The target is a putative RNA-binding protein associated with RNase of the E/G family, from Gemmatimonadota.

Target sequence: MAEPSYAAGETIEIHYLRPPDRVTVFRQRVVDDNETVVVTYLPSAELRKPVMAGGRVVLEPGAPVVWFSYRGETWHDVGRFHLADGTFTGIYANVLTPVRMRGARWDTTDLFLDVWMGADGRVELLDRDEFDAAVAKGVVSAADAERAFTEAERLIQGARQGAWPPAHVAEWTLERVREVAGAAG

Starting nanobody, numbered sequentially along the chain: EVQLLESGGGLVQPGGSLRLSCAASGFTVSDYPMSWVRQAPGKGPEWVSGIMTGGGTLYYARSVEGRFTISRDNSKNTLYLQMNSLRAEDTAVYYCAKYRKGDGGHGSLNFEHRGQGTLVTVSS

A model of the two together, with the target as the first chain:
Amino acid sequence: MAEPSYAAGETIEIHYLRPPDRVTVFRQRVVDDNETVVVTYLPSAELRKPVMAGGRVVLEPGAPVVWFSYRGETWHDVGRFHLADGTFTGIYANVLTPVRMRGARWDTTDLFLDVWMGADGRVELLDRDEFDAAVAKGVVSAADAERAFTEAERLIQGARQGAWPPAHVAEWTLERVREVAGAAG
Amino acid sequence: EVQLLESGGGLVQPGGSLRLSCAASGFTVSDYPMSWVRQAPGKGPEWVSGIMTGGGTLYYARSVEGRFTISRDNSKNTLYLQMNSLRAEDTAVYYCAKYRKGDGGHGSLNFEHRGQGTLVTVSS
């Protein structure tokens, strides 16, 4: 696999298509790259309102996030979520098409489903209603919908069995990420 | 008082490029969400692109993504829209728009202020 390598401190732009008609571009700074995953840091989430899961605030405006983007045919990313004061709340996975990393430009398509695993270990499927609506409108193909649902189910079962998230998600704590980001400059 | 002055429009052939500028005064451009909105003759307004206050999140309508780039120069207090690979359907008056803090510039037409606009005509 001769895909590009990223150095700590590099800036990348993730071009995130939300079907049918909006692209969001997120600028993030690379913290670490191994053969499987690229770890990036978002020091202050730019949100209109808090993210909710299980009736609780799990990510506040201004809060830091550690993101994990995978090479290959992985149909999700992973985020370590925090409150604005840095308190860890849980693990958030967006179900999306595999991220295509072309130098500093990354491309993916949001498939609407999200999986939440709270710090208390509880696991939820999020945004099923948005997913179902997108499928009904035909903005997500039947093949992508089937793959997205299969991916969400695998994450949920993995979380319940203690097999997901992978160890690197726990190892890249906010504190470690801040040390690396501070050293890189 | 808030003022927004768009410039850089004109007549261009399909496939051509233009760079629009929006000189802002009365506020610091990096403190507010900003966007570009356009209105074609006889049509309603259409949101084109937006930038959040931190500058780390950019938004594009799918119809312009890859062709248009929003940016700003904080030292000049100016917002830009670089438009490449222009098409006839891009013909419109283009406005820059300032939102209230806490509002999004991501597809919303609920802005606080806009300028008078600059005309872009794409014609062979």

All structures and binding outcomes here are computational predictions, and none has been measured.

## Trial 1: position 58

What does p.Leu58Gln, in the binder's CDR2, do to the starting design?

Predicted binding is much weaker, so the start remains the baseline. Leu58 pairs its backbone with that of Val25, in a target strand, and rests against the same residue. The variant cannot be placed reliably, so a poor fit between polar glutamine and nonpolar valine is only an inference.

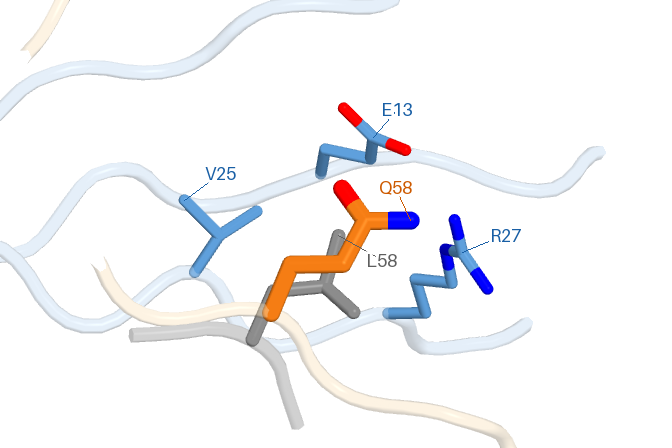
The p.Leu58Gln variant is overlaid on the earlier pose, with the old side chain gray, the new one orange and target Glu13, Val25 and Arg27 blue. Each close-up shows one of several predicted models, with close polar atoms joined by dashes; the description keeps to bonds found in a majority of the models.

## Trial 2: position 106

How does p.His106Asp in CDR3 fare?

The modelled interaction gets much stronger, and the edit is kept. Histidine lies against target Arg22 and Arg48, whereas aspartate forms salt bridges with both and retains the backbone hydrogen bond to Arg22. Complementary charge probably explains the gain.

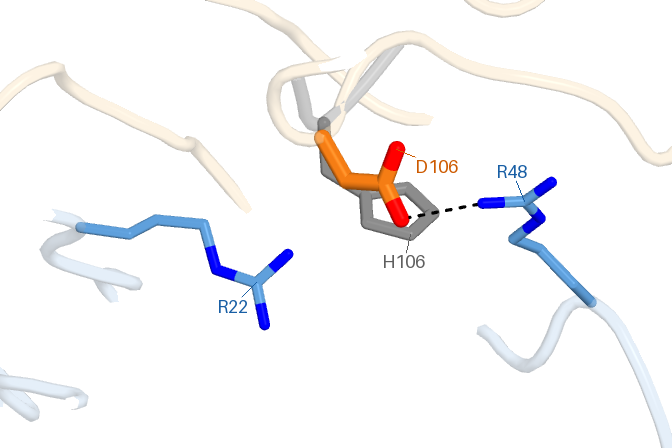
The p.His106Asp edit appears with target Arg22 and Arg48.

## Trial 3: position 56

What follows from adding a CDR2 side chain through p.Gly56Ile?

Predicted binding is about the same, and the baseline stands. Isoleucine preserves glycine's backbone hydrogen bonds to target Arg27 and Glu46 and adds packing against Arg27 and Leu42. There seems to be room here, although these contacts bring no clear benefit.

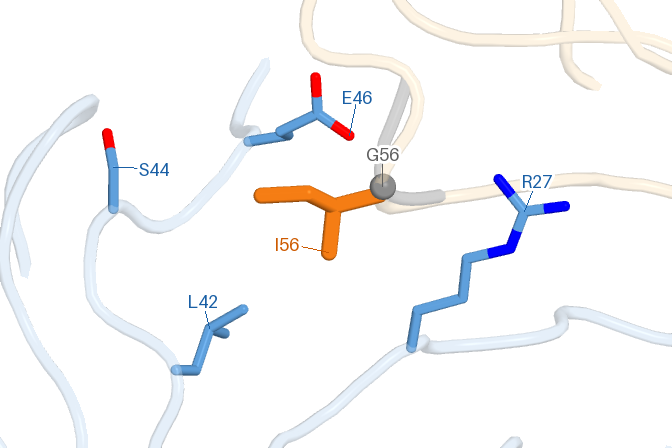
Target Arg27, Leu42, Ser44 and Glu46 are drawn around p.Gly56Ile.

## Trial 4: position 106

How does p.Asp106Gln compare with the baseline?

It is far inferior by the score, so aspartate stays. Neutral glutamine holds the backbone hydrogen bond to target Arg22 but loses the salt bridges to Arg22 and Arg48, apparently with nothing to compensate.

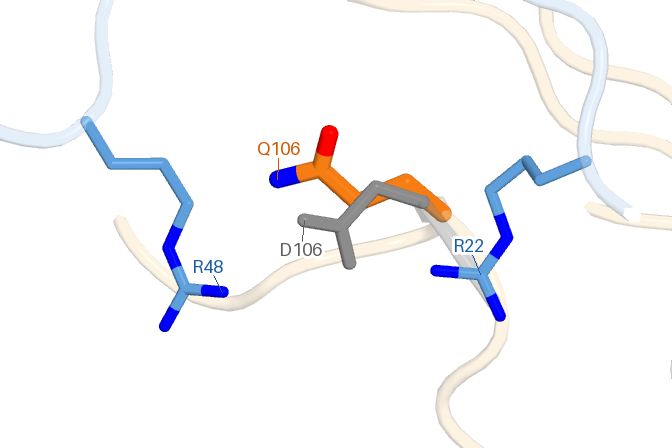
The p.Asp106Gln edit is shown beside target Arg22 and Arg48.

## Trial 5: position 57

What is the effect of p.Thr57Glu in CDR2?

The edit is predicted to destabilize the complex and is dropped. Both residues touch target Phe26 and Glu46 and bond to Glu46 through the backbone. Glutamate, however, gives up threonine's side-chain hydrogen bond to Glu46 and brings a negative charge close to it, which suggests repulsion.

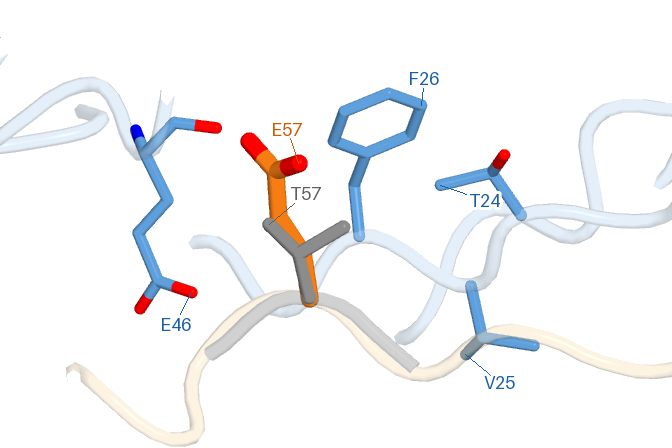
Target Thr24, Val25, Phe26 and Glu46 accompany p.Thr57Glu.

## Trial 6: position 58

Where does p.Leu58Asp rank?

It is inferior by the score, and leucine remains. The backbone pairing with target Val25 survives, and aspartate adds a salt bridge to target Arg27. That bridge presumably fails to repay the cost of placing a charge beside nonpolar Val25.

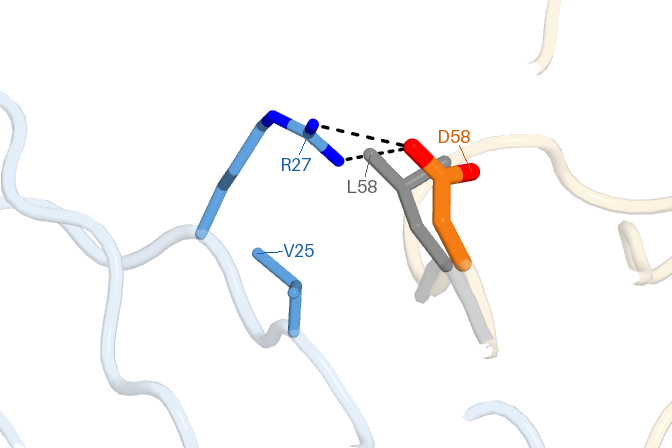
The p.Leu58Asp edit appears with target Val25 and Arg27.

## Trial 7: position 106

What happens with p.Asp106Pro?

The modelled interaction is essentially unchanged, and the baseline keeps aspartate. Proline loses the salt bridges and the backbone bond to target Arg22, only grazing target Arg48, but binder Gly104 gains a backbone hydrogen bond to Arg48. That bond, perhaps with a stiffer loop, may supply the compensation that glutamine lacks.

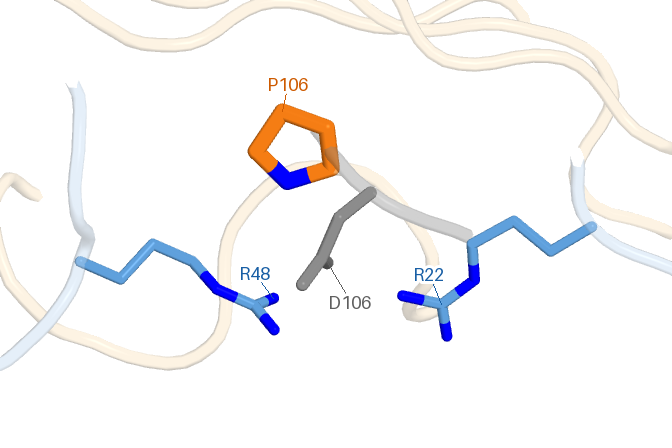
Target Arg22 and Arg48 are drawn beside p.Asp106Pro.

## Trial 8: position 53

How does the complex respond to p.Thr53Pro in CDR2?

Predicted binding is stronger, making this the new baseline. Either residue only brushes target Glu46. Elsewhere, binder Gly55 loses a backbone hydrogen bond to Glu46, and binder Glu65 comes near the like-charged target Asp107. The contacts do not explain the gain, though proline might favor a suitable loop shape.

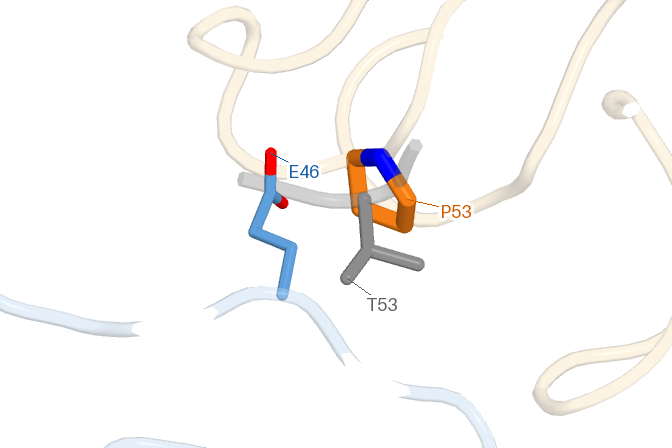
The p.Thr53Pro edit is shown with target Glu46.

## Trial 9: position 58

What does a positive charge, from p.Leu58Lys, do?

The modelled interaction gets much weaker, so the edit is discarded. Leucine offers backbone pairing and packing with target Val25, while the lysine variant has no dependable placement. Its charge may suit neither that valine nor nearby target Arg27.

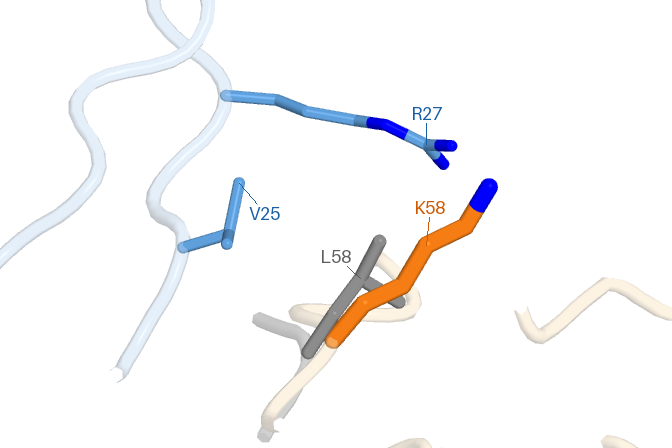
The p.Leu58Lys variant is overlaid on the earlier pose beside target Val25 and Arg27.

## Trial 10: position 54

How does p.Gly54Leu in CDR2 turn out?

It is predicted to stabilize the complex and joins the baseline. Leucine retains glycine's backbone hydrogen bond to target Glu46 and now also leans against that residue. The added packing seems to outweigh the loss of binder Thr57's side-chain hydrogen bond to Glu46.

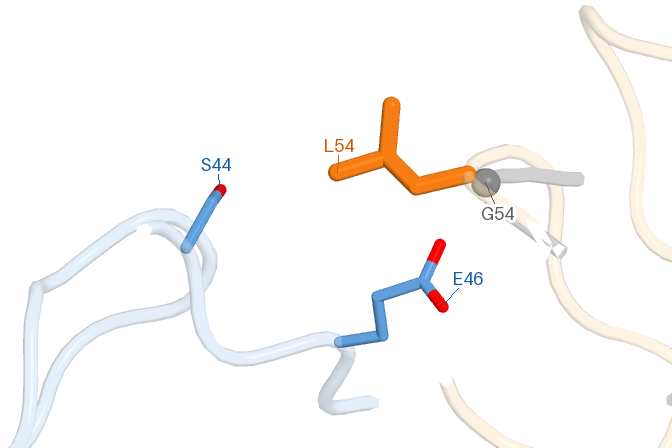
Target Ser44 and Glu46 appear with p.Gly54Leu.

## Trial 11: position 58

What comes of p.Leu58Ala?

Predicted binding is far weaker, and the baseline holds. No trustworthy pose emerges to compare with leucine's backbone bond and packing at target Val25. Alanine is nonpolar too, so side-chain size probably matters as well.

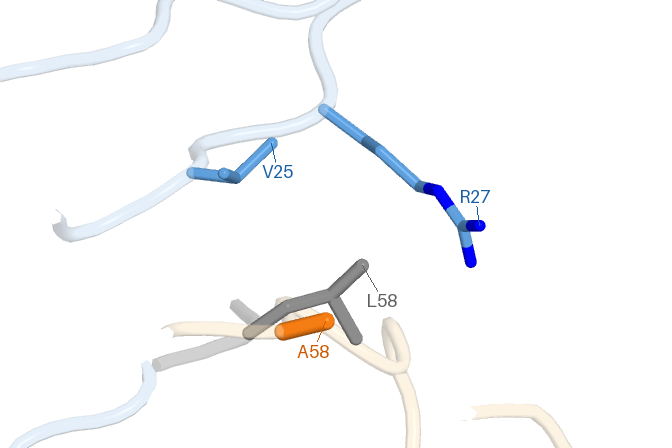
The p.Leu58Ala variant is superimposed on the earlier pose with target Val25 and Arg27.

## Trial 12: position 57

How does p.Thr57His affect the design?

The variant is far inferior by the score and is set aside. Histidine still touches target Phe26 and also lies against Glu46, but threonine's backbone hydrogen bond to Glu46 disappears, as does binder Leu58's packing with target Val25. The bulkier ring may displace this stretch of CDR2.

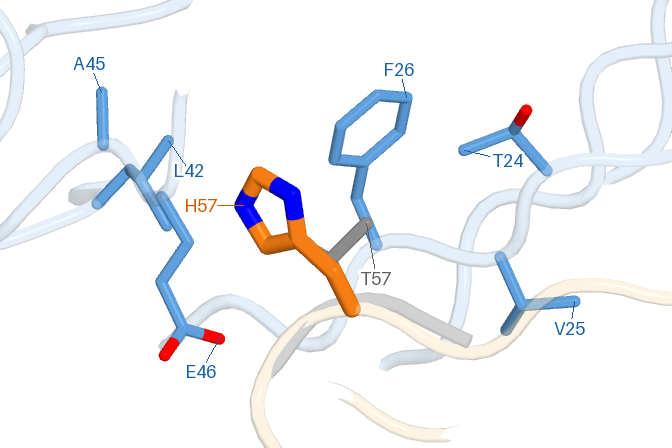
Target Thr24, Val25, Phe26, Leu42, Ala45 and Glu46 surround p.Thr57His.

## Trial 13: position 58

What is the result of p.Leu58Val?

The modelled interaction gets weaker, so leucine is retained. Valine keeps both the backbone pairing and the packing with target Val25. Binder Gly55 loses its backbone hydrogen bond to target Arg27, while binder Asp106 gains a salt bridge to target Arg22 relative to the current baseline. These mixed changes leave the cause uncertain, but shorter, β-branched valine may fit less well.

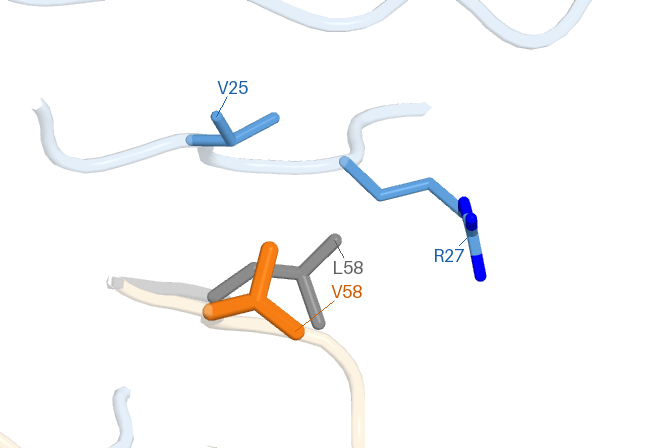
The p.Leu58Val edit is drawn with target Val25 and Arg27.

## Trial 14: position 56

How does p.Gly56Leu compare?

It is superior by the score and is carried forward. The backbone hydrogen bonds to target Arg27 and Glu46 persist, and leucine settles against target Leu42 and Pro43. Its shape may suit this nonpolar patch better than that of isoleucine, which misses Pro43, although the two trials use different baselines.

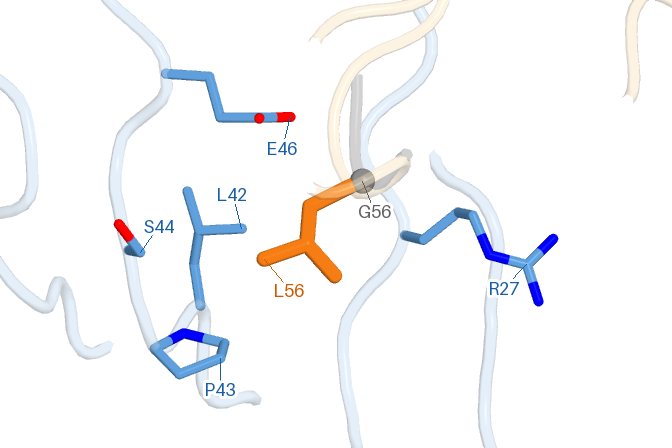
Target Arg27, Leu42, Pro43, Ser44 and Glu46 frame p.Gly56Leu.

## Trial 15: position 103

What does removing a CDR3 charge with p.Asp103Gln do?

Predicted binding hardly moves, and the edit is not adopted. Both side chains only skim target Arg48, so the charge here probably contributes little.

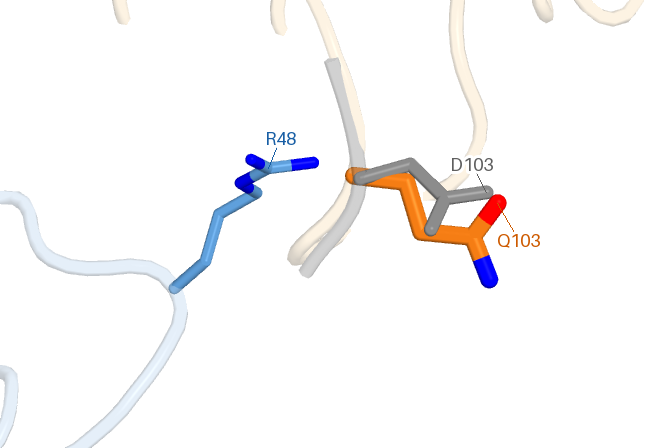
The p.Asp103Gln edit appears beside target Arg48.

## Trial 16: position 107

Where does p.Gly107Ser in CDR3 rank?

It is about level by the score, so glycine stays. Serine, like glycine, makes only marginal contact with target Arg22, and its hydroxyl gains no bond to the target.

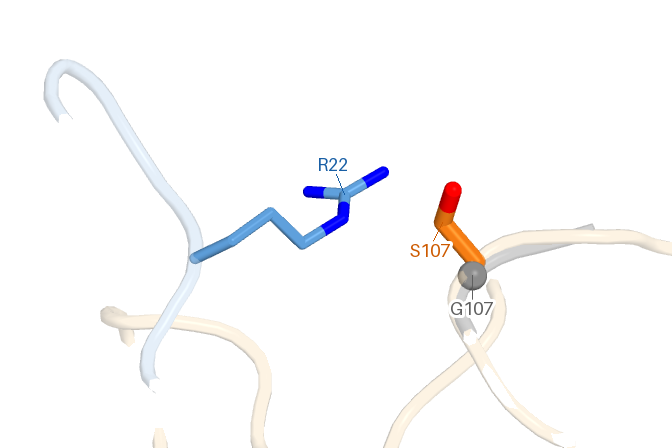
Target Arg22 is shown with p.Gly107Ser.

## Trial 17: position 108

What does p.Ser108Tyr in CDR3 bring?

It is predicted to leave the complex about as stable, and the baseline is unchanged. Serine's glancing contact with target Arg48 gives way to an equally light one with target Arg22, suggesting that the ring finds little to rest on.

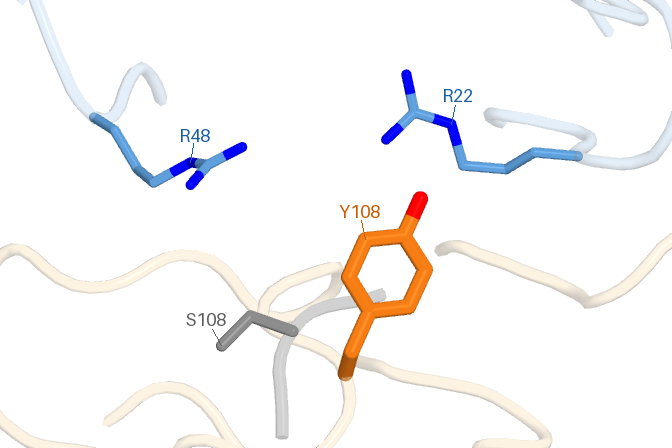
The p.Ser108Tyr edit is drawn with target Arg22 and Arg48.

## What the target wants

The best design carries p.Thr53Pro/p.Gly54Leu/p.Gly56Leu/p.His106Asp. Its interface is modelled with confidence, and its predicted binding is much stronger than that of the start.

Final sequence: EVQLLESGGGLVQPGGSLRLSCAASGFTVSDYPMSWVRQAPGKGPEWVSGIMPLGLTLYYARSVEGRFTISRDNSKNTLYLQMNSLRAEDTAVYYCAKYRKGDGGDGSLNFEHRGQGTLVTVSS

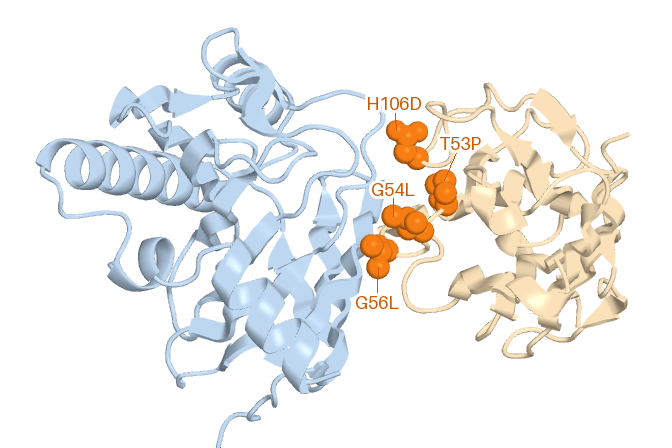
The final complex shows the target in pale blue and the binder in pale orange, with side chains that differ from the start as orange spheres.

The predictions favor a binder that runs along a target strand, pairing the backbones of binder residues 56, 58 and 60 with target Arg27, Val25 and Val23. Leucine at binder position 58 outranks every smaller, polar or charged replacement tried. Compact threonine is preferred at 57, proline at 53, and leucine at 54 and 56, where it meets the target's Leu42 to Glu46 segment.

Binder Met52, Tyr59, Tyr60, Arg62 and Glu65 also contact the target, with Glu65 forming a salt bridge to target Arg105, but their preferences are untested. In CDR3, the predictions favor aspartate at 106, facing target Arg22 and Arg48, with proline a comparable alternative. The edits tried at 103, 107 and 108 make little difference.

The changes they disfavor are replacing binder Leu58, putting an acid or a bulky ring at 57 beside target Glu46, and using histidine or glutamine at 106.